The target was a DUF6538 domain-containing protein from Microvirga, possibly just one domain of it: MVLKMASPWKDPKSGVFYLRVRVPTDLRAKVKGQTIGLPIGDKIVQAKAGETVKASLRTRDPREAKVRFSTALTALNDYWEAVRKGSQRLS

The starting binder was a nanobody: QVQLQESGGGLVQAGSSLRLACAATGSISGRRTMGWYRQAPGKQRGMVAIISYKGNAFYADSVKGRFTISRDNAKNTVYLQMNSLKPEDTATYYCHAYGYYVSGGNVEYASYWGQGTQVTVSS

Predicted structure:
């Protein structure tokens, strides 16, 4: 489905923006319960993988949230690529 | 593990251009997203630009259209071309690299910072 781009989700209670992204179907069993370090601002936010990955963007400012979302989503896509390539590429 | 070496900073007049480079060396065991952050005295360190291993770039609004990030994966080097520099761009610019690697059956996260390079833009 190409009609809607992923974007920051605003928690209406707190006003804080979140990344909330579905785990790819092919990876769900592999990543279930794993903790993912995501760069958000100048800090690493830990997020647990279930059916989705949910992480605070640590801001109520929508412009800052957009930047932080793009950064974190880029990192998450790199995480998916690392999982797909598997453990055969250990250091 | 990974060492980051920044270069290209200096003192320039407003309107000038500079090109920063950040070379990553050491044990490279995963995909790396690299980028530039900056910090002026009394301010928090803020993202300027990042580029994923595949070349997807993202910019802070304050530099969009003036700065361009690029990378050379063969050299593990990221560049920041800074055009139309303003006094407000004066800061220490830090290179940041992060990525994921597999260790013991788990995907792990690693993050590295450079020592910084000074950019000073005079009016």
């Amino acid at each position: 489905m190409v009609l809607k781009m992923a974007s920051p989700w605003k928690d209406p209670k707190s006003g804080v923006f979140y990344l909330r992204v579905r785990v790819p179907t092919d990876l769900r069993a592999k990543v279930k319960g794993q903790t993912i370090g995501l760069p958000i601002g100048d800090k690493i936010v830990q997020a647990k993988a279930g059916e989705t990955v949910k992480a605070s963007l640590r801001t109520r400012d929508p412009r800052e949230a957009k930047v932080r979302f793009s950064t974190a989503l880029t990192a998450l896509n790199d995480y998916w690529e690392a999982v797909r390539k598997g453990s055969q590429r250990l250091s | 593990q990974v060492q980051l070496q920044e270069s290209g900073g200096g003192l320039v007049q407003a309107g000038s251009s500079l090109r920063l480079a950040c070379a990553a060396t050491g044990s490279i065991s995963g995909r790396r997203t690299m980028g530039w952050y900056r910090q002026a005295p009394g301010k928090q360190r803020g993202m300027v630009a990042i580029i994923s291993y595949k070349g997807n770039a993202f910019y802070a609004d304050s530099v969009k259209g003036r700065f361009t990030i690029s990378r050379d994966n063969a050299k593990n080097t990221v560049y920041l071309q800074m055009n139309s520099l303003k006094p407000e761009d004066t800061a220490t610019y830090y290179c940041h690299a992060y990525g994921y690697y597999v260790s013991g059956g788990n995907v792990e996260y690693a993050s590295y910072w450079g020592q910084g390079t000074q950019v000073t833009v005079s009016s």

Let's begin with the site, numbering each chain sequentially rather than by an antibody scheme. The target presented a helical face running from Arg63 to Gly86, with Ala75 and Tyr79 near the middle, flanked by the charges of Asp78, Glu81 and Lys85. Beside it lay strands carrying Ile36, Gly37, Pro39 and Ile44, and a loop carrying Asp42. The nanobody's CDR1 and CDR2 met the helical face, while CDR3 spanned both helix and strands.

Keep in mind that every structure here, and every gain, loss or tie, was computed rather than measured. Each design was built on and compared with the template, meaning the best design up to that point.

## Design 1: positions 52 and 98

We begin with Ser52→Ile and Tyr98→Asn. The binder's Ser52, in CDR2, only grazed target Thr74 and Asp78, while its Tyr98, in CDR3, rested on target Pro39 and Ala75.

Predicted binding was weaker, and no reliable binding mode emerged. Asparagine probably could not cover those nonpolar residues as a ring could, though the isoleucine may also have contributed.

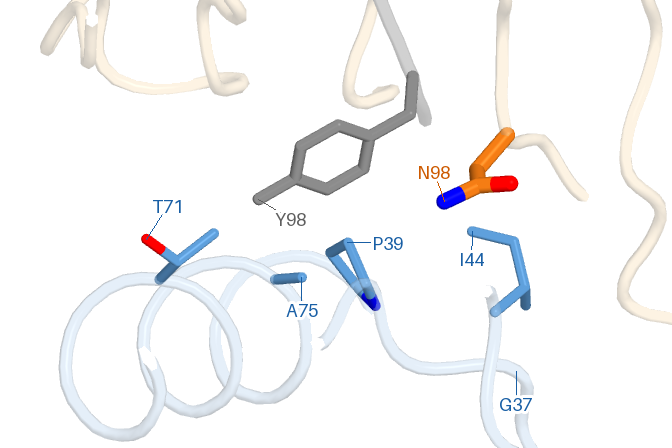
Tyr98→Asn beside target Pro39 and Ala75, with the old side chain in gray, the new one in orange and target residues in blue. Only one of the repeated predictions is pictured each time, with dashes for its possible hydrogen bonds; the text goes by what most predictions agree on, which may be fewer bonds.

## Design 2: positions 29, 52 and 58

Next came Ser29→Thr, Ser52→Ile and Phe58→Pro. The serines made only glancing contacts, Ser29 with target Arg89 and Ser52 with target Thr74 and Asp78. Phe58 lay against target Ser70 and Thr74.

The result was a predicted loss, with the nanobody's placement uncertain. Proline removes a backbone hydrogen-bond donor and may have distorted CDR2, but we cannot separate that from the other replacements.

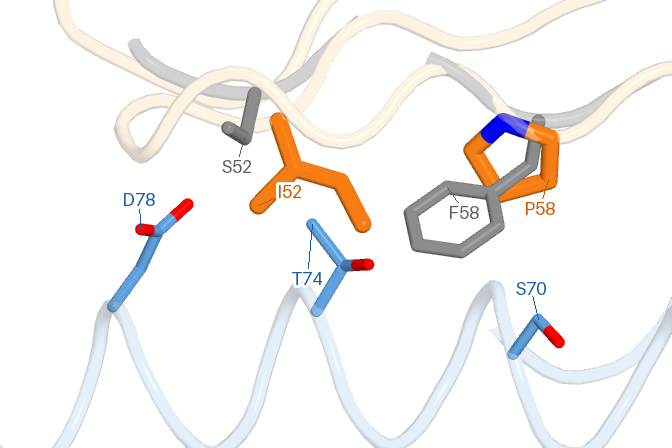
Ser52→Ile and Phe58→Pro, overlaid on the template's pose, with target Ser70, Thr74 and Asp78.

## Design 3: positions 52 and 109

Here Ser52→Arg, at that light contact with target Thr74 and Asp78, joined Tyr109→Lys. The tyrosine had covered target Gly37, Pro39 and Ile44.

This pair was expected to reduce affinity, and the complex could not be modelled with confidence. Arginine near an aspartate sounds attractive, but it needs room, and lysine was probably a poor substitute for a flat ring on the strands.

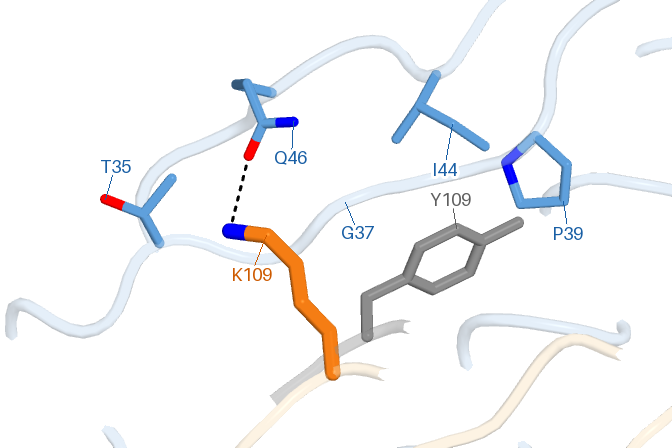
Tyr109→Lys near target Gly37, Pro39 and Ile44.

## Design 4: positions 52, 54 and 98

Now consider Ser52→Trp, Lys54→Thr and Tyr98→Arg. Ser52 had brushed target Thr74 and Asp78, Lys54 had formed a salt bridge with target Glu81, and Tyr98 had contacted target Pro39 and Ala75.

The combination was computed to be unfavorable, leaving no trustworthy pose. Threonine could not keep the salt bridge, arginine brought charge to a nonpolar patch, and tryptophan may have been too bulky. Any of these could have been responsible.

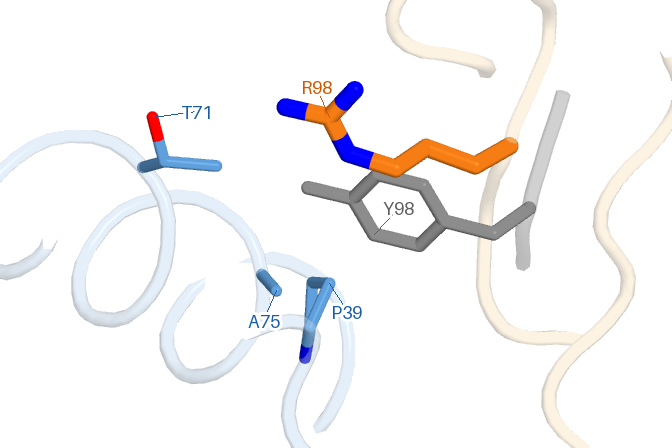
Tyr98→Arg beside target Pro39, Thr71 and Ala75.

## Design 5: position 31

Arg31→Glu reversed a charge in CDR1. The arginine had leaned against target Lys85, positive beside positive.

Predicted binding was essentially unchanged, so the template stayed. The glutamate did form a salt bridge with Lys85. Perhaps water competed for these charges, or nearby target Glu81 offset the benefit.

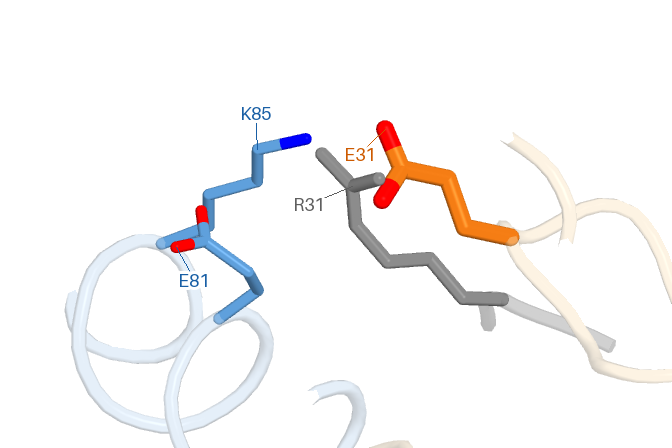
Arg31→Glu with target Glu81 and Lys85.

## Design 6: positions 33 and 103

This design combined Thr33→Lys and Ser103→Phe. Thr33 had hydrogen-bonded to target Asp78, whereas Ser103 had no consistent partner.

A large predicted loss followed, with no dependable placement. Despite the neighboring aspartate, lysine may have been hard to accommodate against target Thr74 and Ala75. The phenylalanine could also have altered CDR3.

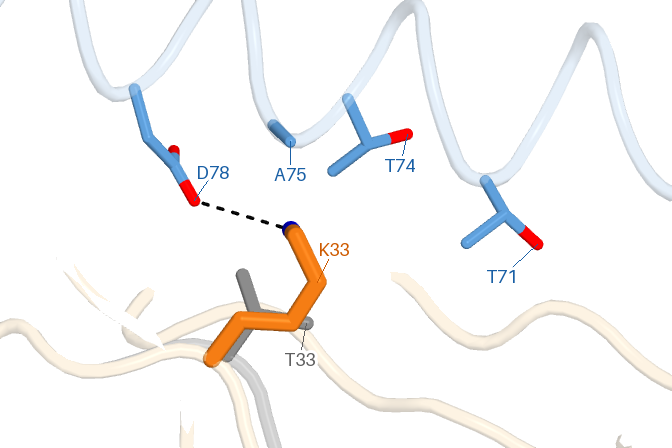
Thr33→Lys among target Thr71, Thr74, Ala75 and Asp78.

## Design 7: position 56

Asn56→Lys changed a CDR2 residue that made no lasting contact with the target.

Predicted binding was much stronger, and this became the template. Yet the lysine found no steady partner either. Elsewhere, the binder's framework Tyr37 gained a hydrogen bond to the backbone of target Gly41 and contact with Asp42, and binder Phe58 reached target Thr71. Meanwhile, binder Arg31, Thr33 and Tyr100 lost their respective contacts with target Lys85, Asp78 and Ile36. The nanobody seemed to have shifted, but the contacts do not explain the gain.

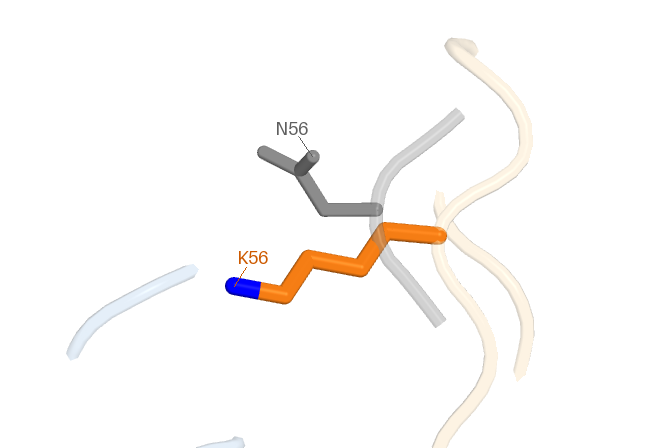
Asn56→Lys, with no target residue close enough to be drawn.

## Design 8: positions 58 and 102

We turn to Phe58→Ile and Val102→Arg. The phenylalanine had covered target Ser70, Thr71 and Thr74, and the valine had touched target Gly86 at the helix end.

Together they were expected to enhance affinity, and both were carried forward. Ile58 kept the contacts with Ser70 and Thr71. Arg102 hydrogen-bonded to the backbone of target Val83, and its own backbone bonded to target Ser87. Binder Thr33 also regained target Asp78. Arginine plausibly suited the free carbonyls at the end of a helix, although neither replacement was tested alone.

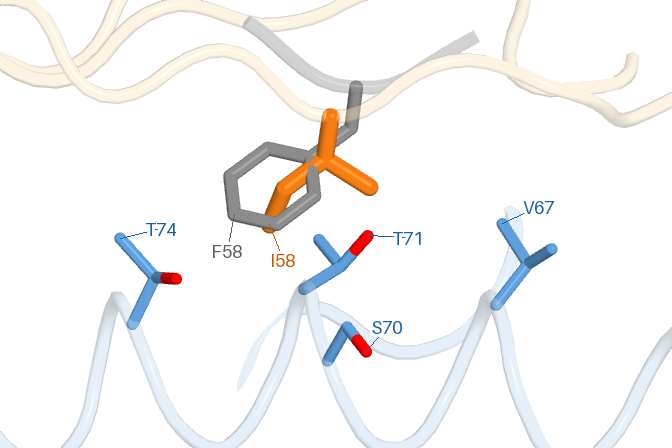
Phe58→Ile against target Val67, Ser70, Thr71 and Thr74.

## Design 9: positions 102 and 109

Arg102→Met and Tyr109→Leu both fell in CDR3. Position 102 had bonded to target Val83 and Ser87, and Tyr109 had lain across target Gly37 and Ile44.

This was computed to be strongly unfavorable. Met102 touched Ser87 without the hydrogen bonds, and Leu109 contacted target Ile36 and Gly37 but not Ile44. Binder Arg31 also ended up near the like charge of target Lys85. Lost polar anchoring and shorter reach across the strands may both have mattered.

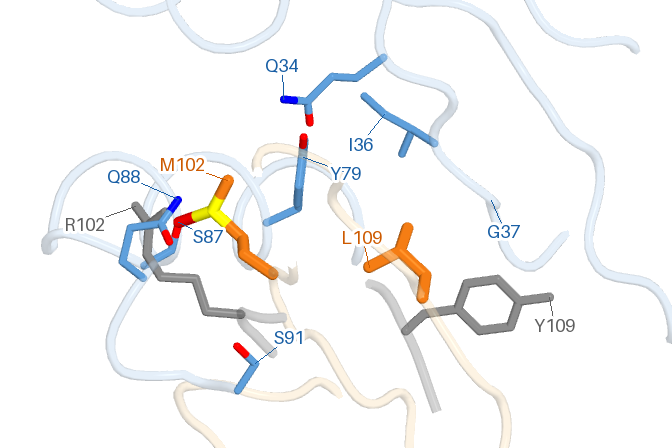
Arg102→Met and Tyr109→Leu with target Ile36, Gly37, Tyr79 and Ser87.

## Design 10: positions 29, 33 and 100

Take Ser29→Thr, Thr33→His and Tyr100→Phe together. Ser29 had hydrogen-bonded to the backbone of target Arg89, and Thr33 to target Asp78. Tyr100 had bonded to the backbone of target Gly37 while nestling against Ala75, Asp78 and Tyr79.

Predicted binding was far weaker, and no convincing pose remained. A rigid histidine may have fitted poorly against the helix, but with every replacement disturbing a hydrogen-bonding residue, the cause stayed open.

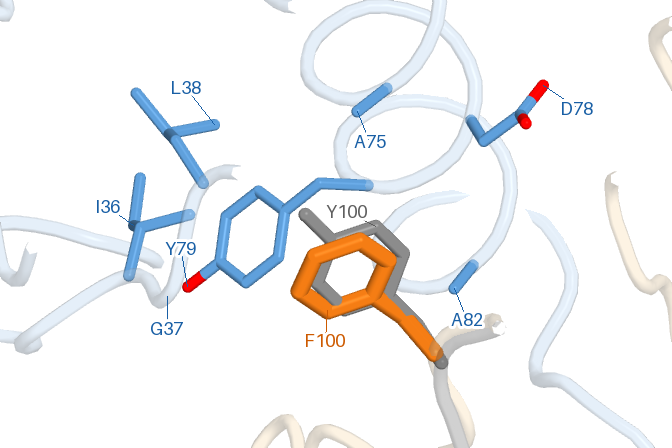
Tyr100→Phe, superimposed on the template's pose, near target Gly37, Ala75, Asp78 and Tyr79.

## Design 11: positions 29, 31 and 101

The replacements here were Ser29→Asp, Arg31→Tyr and Tyr101→Val. Ser29 had bonded to the backbone of target Arg89, Arg31 had by now paired with target Glu81, and Tyr101 had rested on target Leu90.

They produced a predicted loss. None of the new residues held a steady contact. The binder also lost the salt bridge from Arg45 to target Asp42 and the hydrogen bond from Asn106 to target Gln34. Loosening several peripheral contacts at once probably added up.

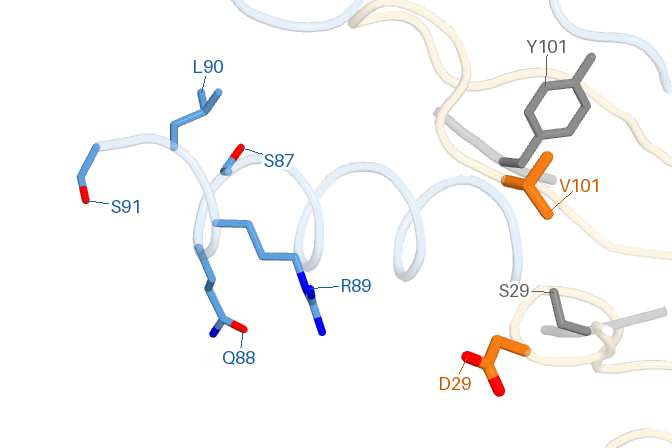
Tyr101→Val and Ser29→Asp beside the target's tail, including Arg89 and Leu90.

## Design 12: positions 33, 54 and 100

Now we have Thr33→Met, Lys54→Arg and Tyr100→Phe. Thr33 had bonded to target Asp78, and Lys54 had paired with target Glu81. Tyr100 had contacted target Ala75, Asp78 and Tyr79, with a hydrogen bond to the Gly37 backbone.

The outcome was a predicted gain, making this the template. Met33 settled on target Thr74 and Ala75, Arg54 preserved the salt bridge, and Phe100 lay against target Ile36, Asp78 and Tyr79. Binder Tyr98 now bonded to the target's Gly37 backbone and reached Ile44, and binder Met47 met target Val67. Contacts from binder Ile50 to target Thr71 and binder Asn106 to target Gln34 disappeared.

Notice that Tyr100→Phe also appeared in design 10, so its companions evidently mattered. Flexible, uncharged methionine may have fitted where lysine and histidine did not, though it was never isolated.

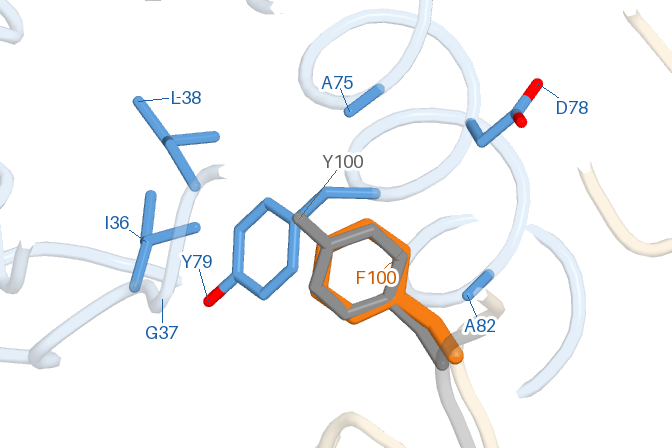
Tyr100→Phe among target Ile36, Gly37, Asp78 and Tyr79.

## Design 13: positions 59 and 106

Tyr59→Phe and Asn106→Gly altered residues that only skimmed target Val67 and Gln34, respectively.

The computed effect was neutral, and neither was kept. Phe59 still skimmed Val67, and Gly106 had no regular partner. Apparently the hydroxyl and amide had contributed little.

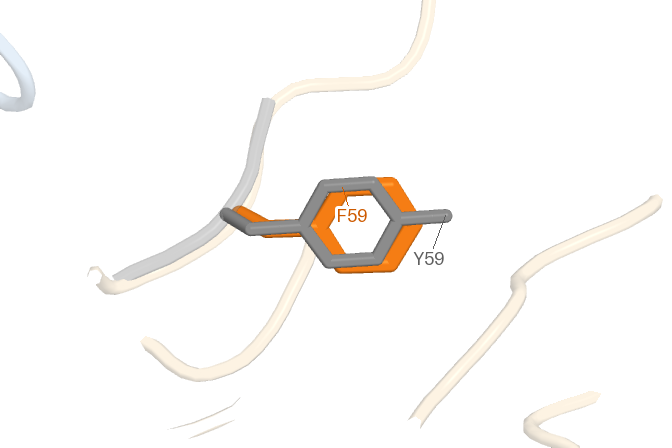
Tyr59→Phe, with no target residue near enough to appear.

## Design 14: positions 31 and 98

Next were Arg31→Thr and Tyr98→Glu. Arg31 had sat near target Lys85. Tyr98 had bonded to the target's Gly37 backbone and covered Pro39, Ile44 and Ala75.

The pair was expected to reduce affinity sharply, and it gave no reliable pose. Since position 31 had tolerated even a charge reversal, suspicion fell on the glutamate, which would put a charge among nonpolar residues and could not donate the tyrosine's hydrogen bond.

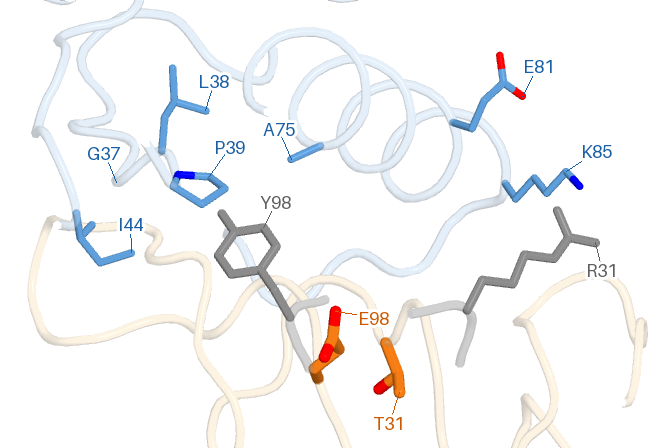
Tyr98→Glu and Arg31→Thr with target Gly37, Pro39, Ile44, Ala75 and Lys85.

## Design 15: positions 59 and 100

Here Tyr59→Phe, at the marginal contact with target Val67, accompanied Phe100→Leu. Phe100 had touched target Ile36, Asp78 and Tyr79.

Predicted affinity held about level, and the template was retained. Phe59 remained marginal, and Leu100 kept Asp78 and Tyr79 but not Ile36. Binder Tyr37 bonded to the backbone of target Gly41 and binder Ile58 reached target Thr71, while the salt bridge from binder Arg54 to target Glu81 was lost. Position 100 seemed able to manage with nonpolar bulk without a ring.

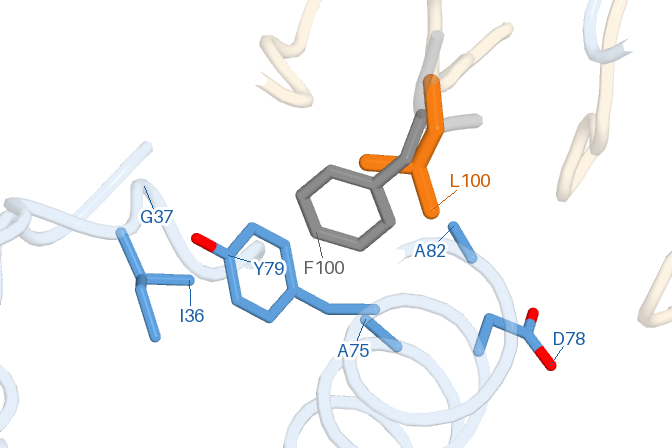
Phe100→Leu near target Ile36, Asp78 and Tyr79.

## Design 16: positions 59, 98 and 100

This design brought together Tyr59→Gly, Tyr98→Pro and Phe100→Arg. Tyr59 had grazed target Val67. Tyr98 had engaged target Gly37, Pro39, Ile44 and Ala75, and Phe100 target Ile36, Asp78 and Tyr79.

The predicted loss was large, and the binding mode became uncertain. Removing both CDR3 rings probably dismantled the center of the interface, while glycine and proline may have disturbed the nanobody's own structure.

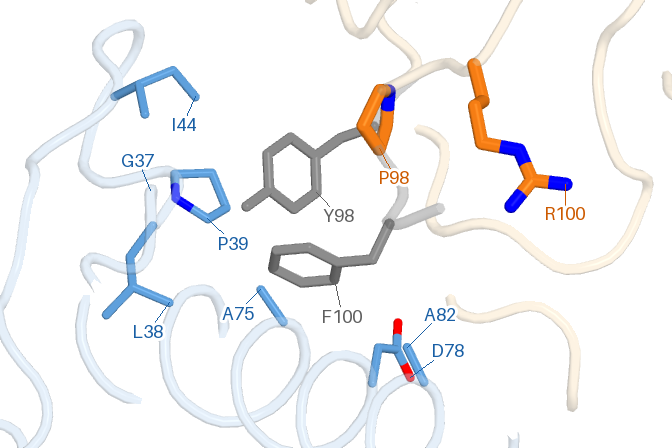
Phe100→Arg and Tyr98→Pro, placed on the template's pose, with target Gly37, Pro39, Ala75 and Asp78.

## What the target favored

Design 12 was the best overall, with a confidently modelled interface and predicted binding much stronger than at the start. It carried Thr33→Met, Lys54→Arg, Asn56→Lys, Phe58→Ile, Tyr100→Phe and Val102→Arg.

Its sequence was: QVQLQESGGGLVQAGSSLRLACAATGSISGRRMMGWYRQAPGKQRGMVAIISYRGKAIYADSVKGRFTISRDNAKNTVYLQMNSLKPEDTATYYCHAYGFYRSGGNVEYASYWGQGTQVTVSS

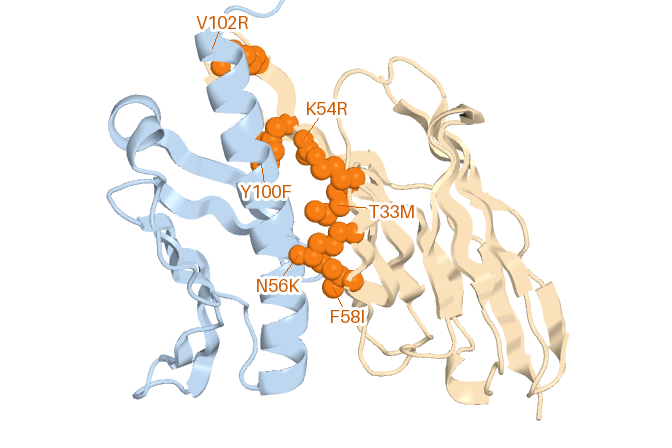
The final complex, with the target in pale blue, the binder in pale orange and side chains that differ from the start as orange spheres.

So what should we take away? The predictions favored a largely nonpolar center: binder Tyr98 spanning target Pro39, Ile44 and Ala75 and bonding to the Gly37 backbone, with binder Tyr109 covering target Gly37 and Ile44. They favored phenylalanine or leucine at binder position 100 and valine at 107 against target Tyr79, with binder Met33, Met47 and Ile58 along the helix.

Around that center, they favored a positive residue at binder position 54 facing target Glu81, and arginine at 102 by the helix end, although its hydrogen bonds did not persist in the final model. Binder Arg45 and Asp61 paired with target Asp42 and Arg63. Lysine at binder position 56 gave the only gain traceable to a single replacement, for reasons that remained unclear.

The predictions argued against replacing binder Tyr98 or Tyr109, enlarging Ser52, or putting lysine or histidine at 33, though all of that evidence came from combined replacements. And as position 31 showed, an extra salt bridge did not by itself mean stronger predicted binding.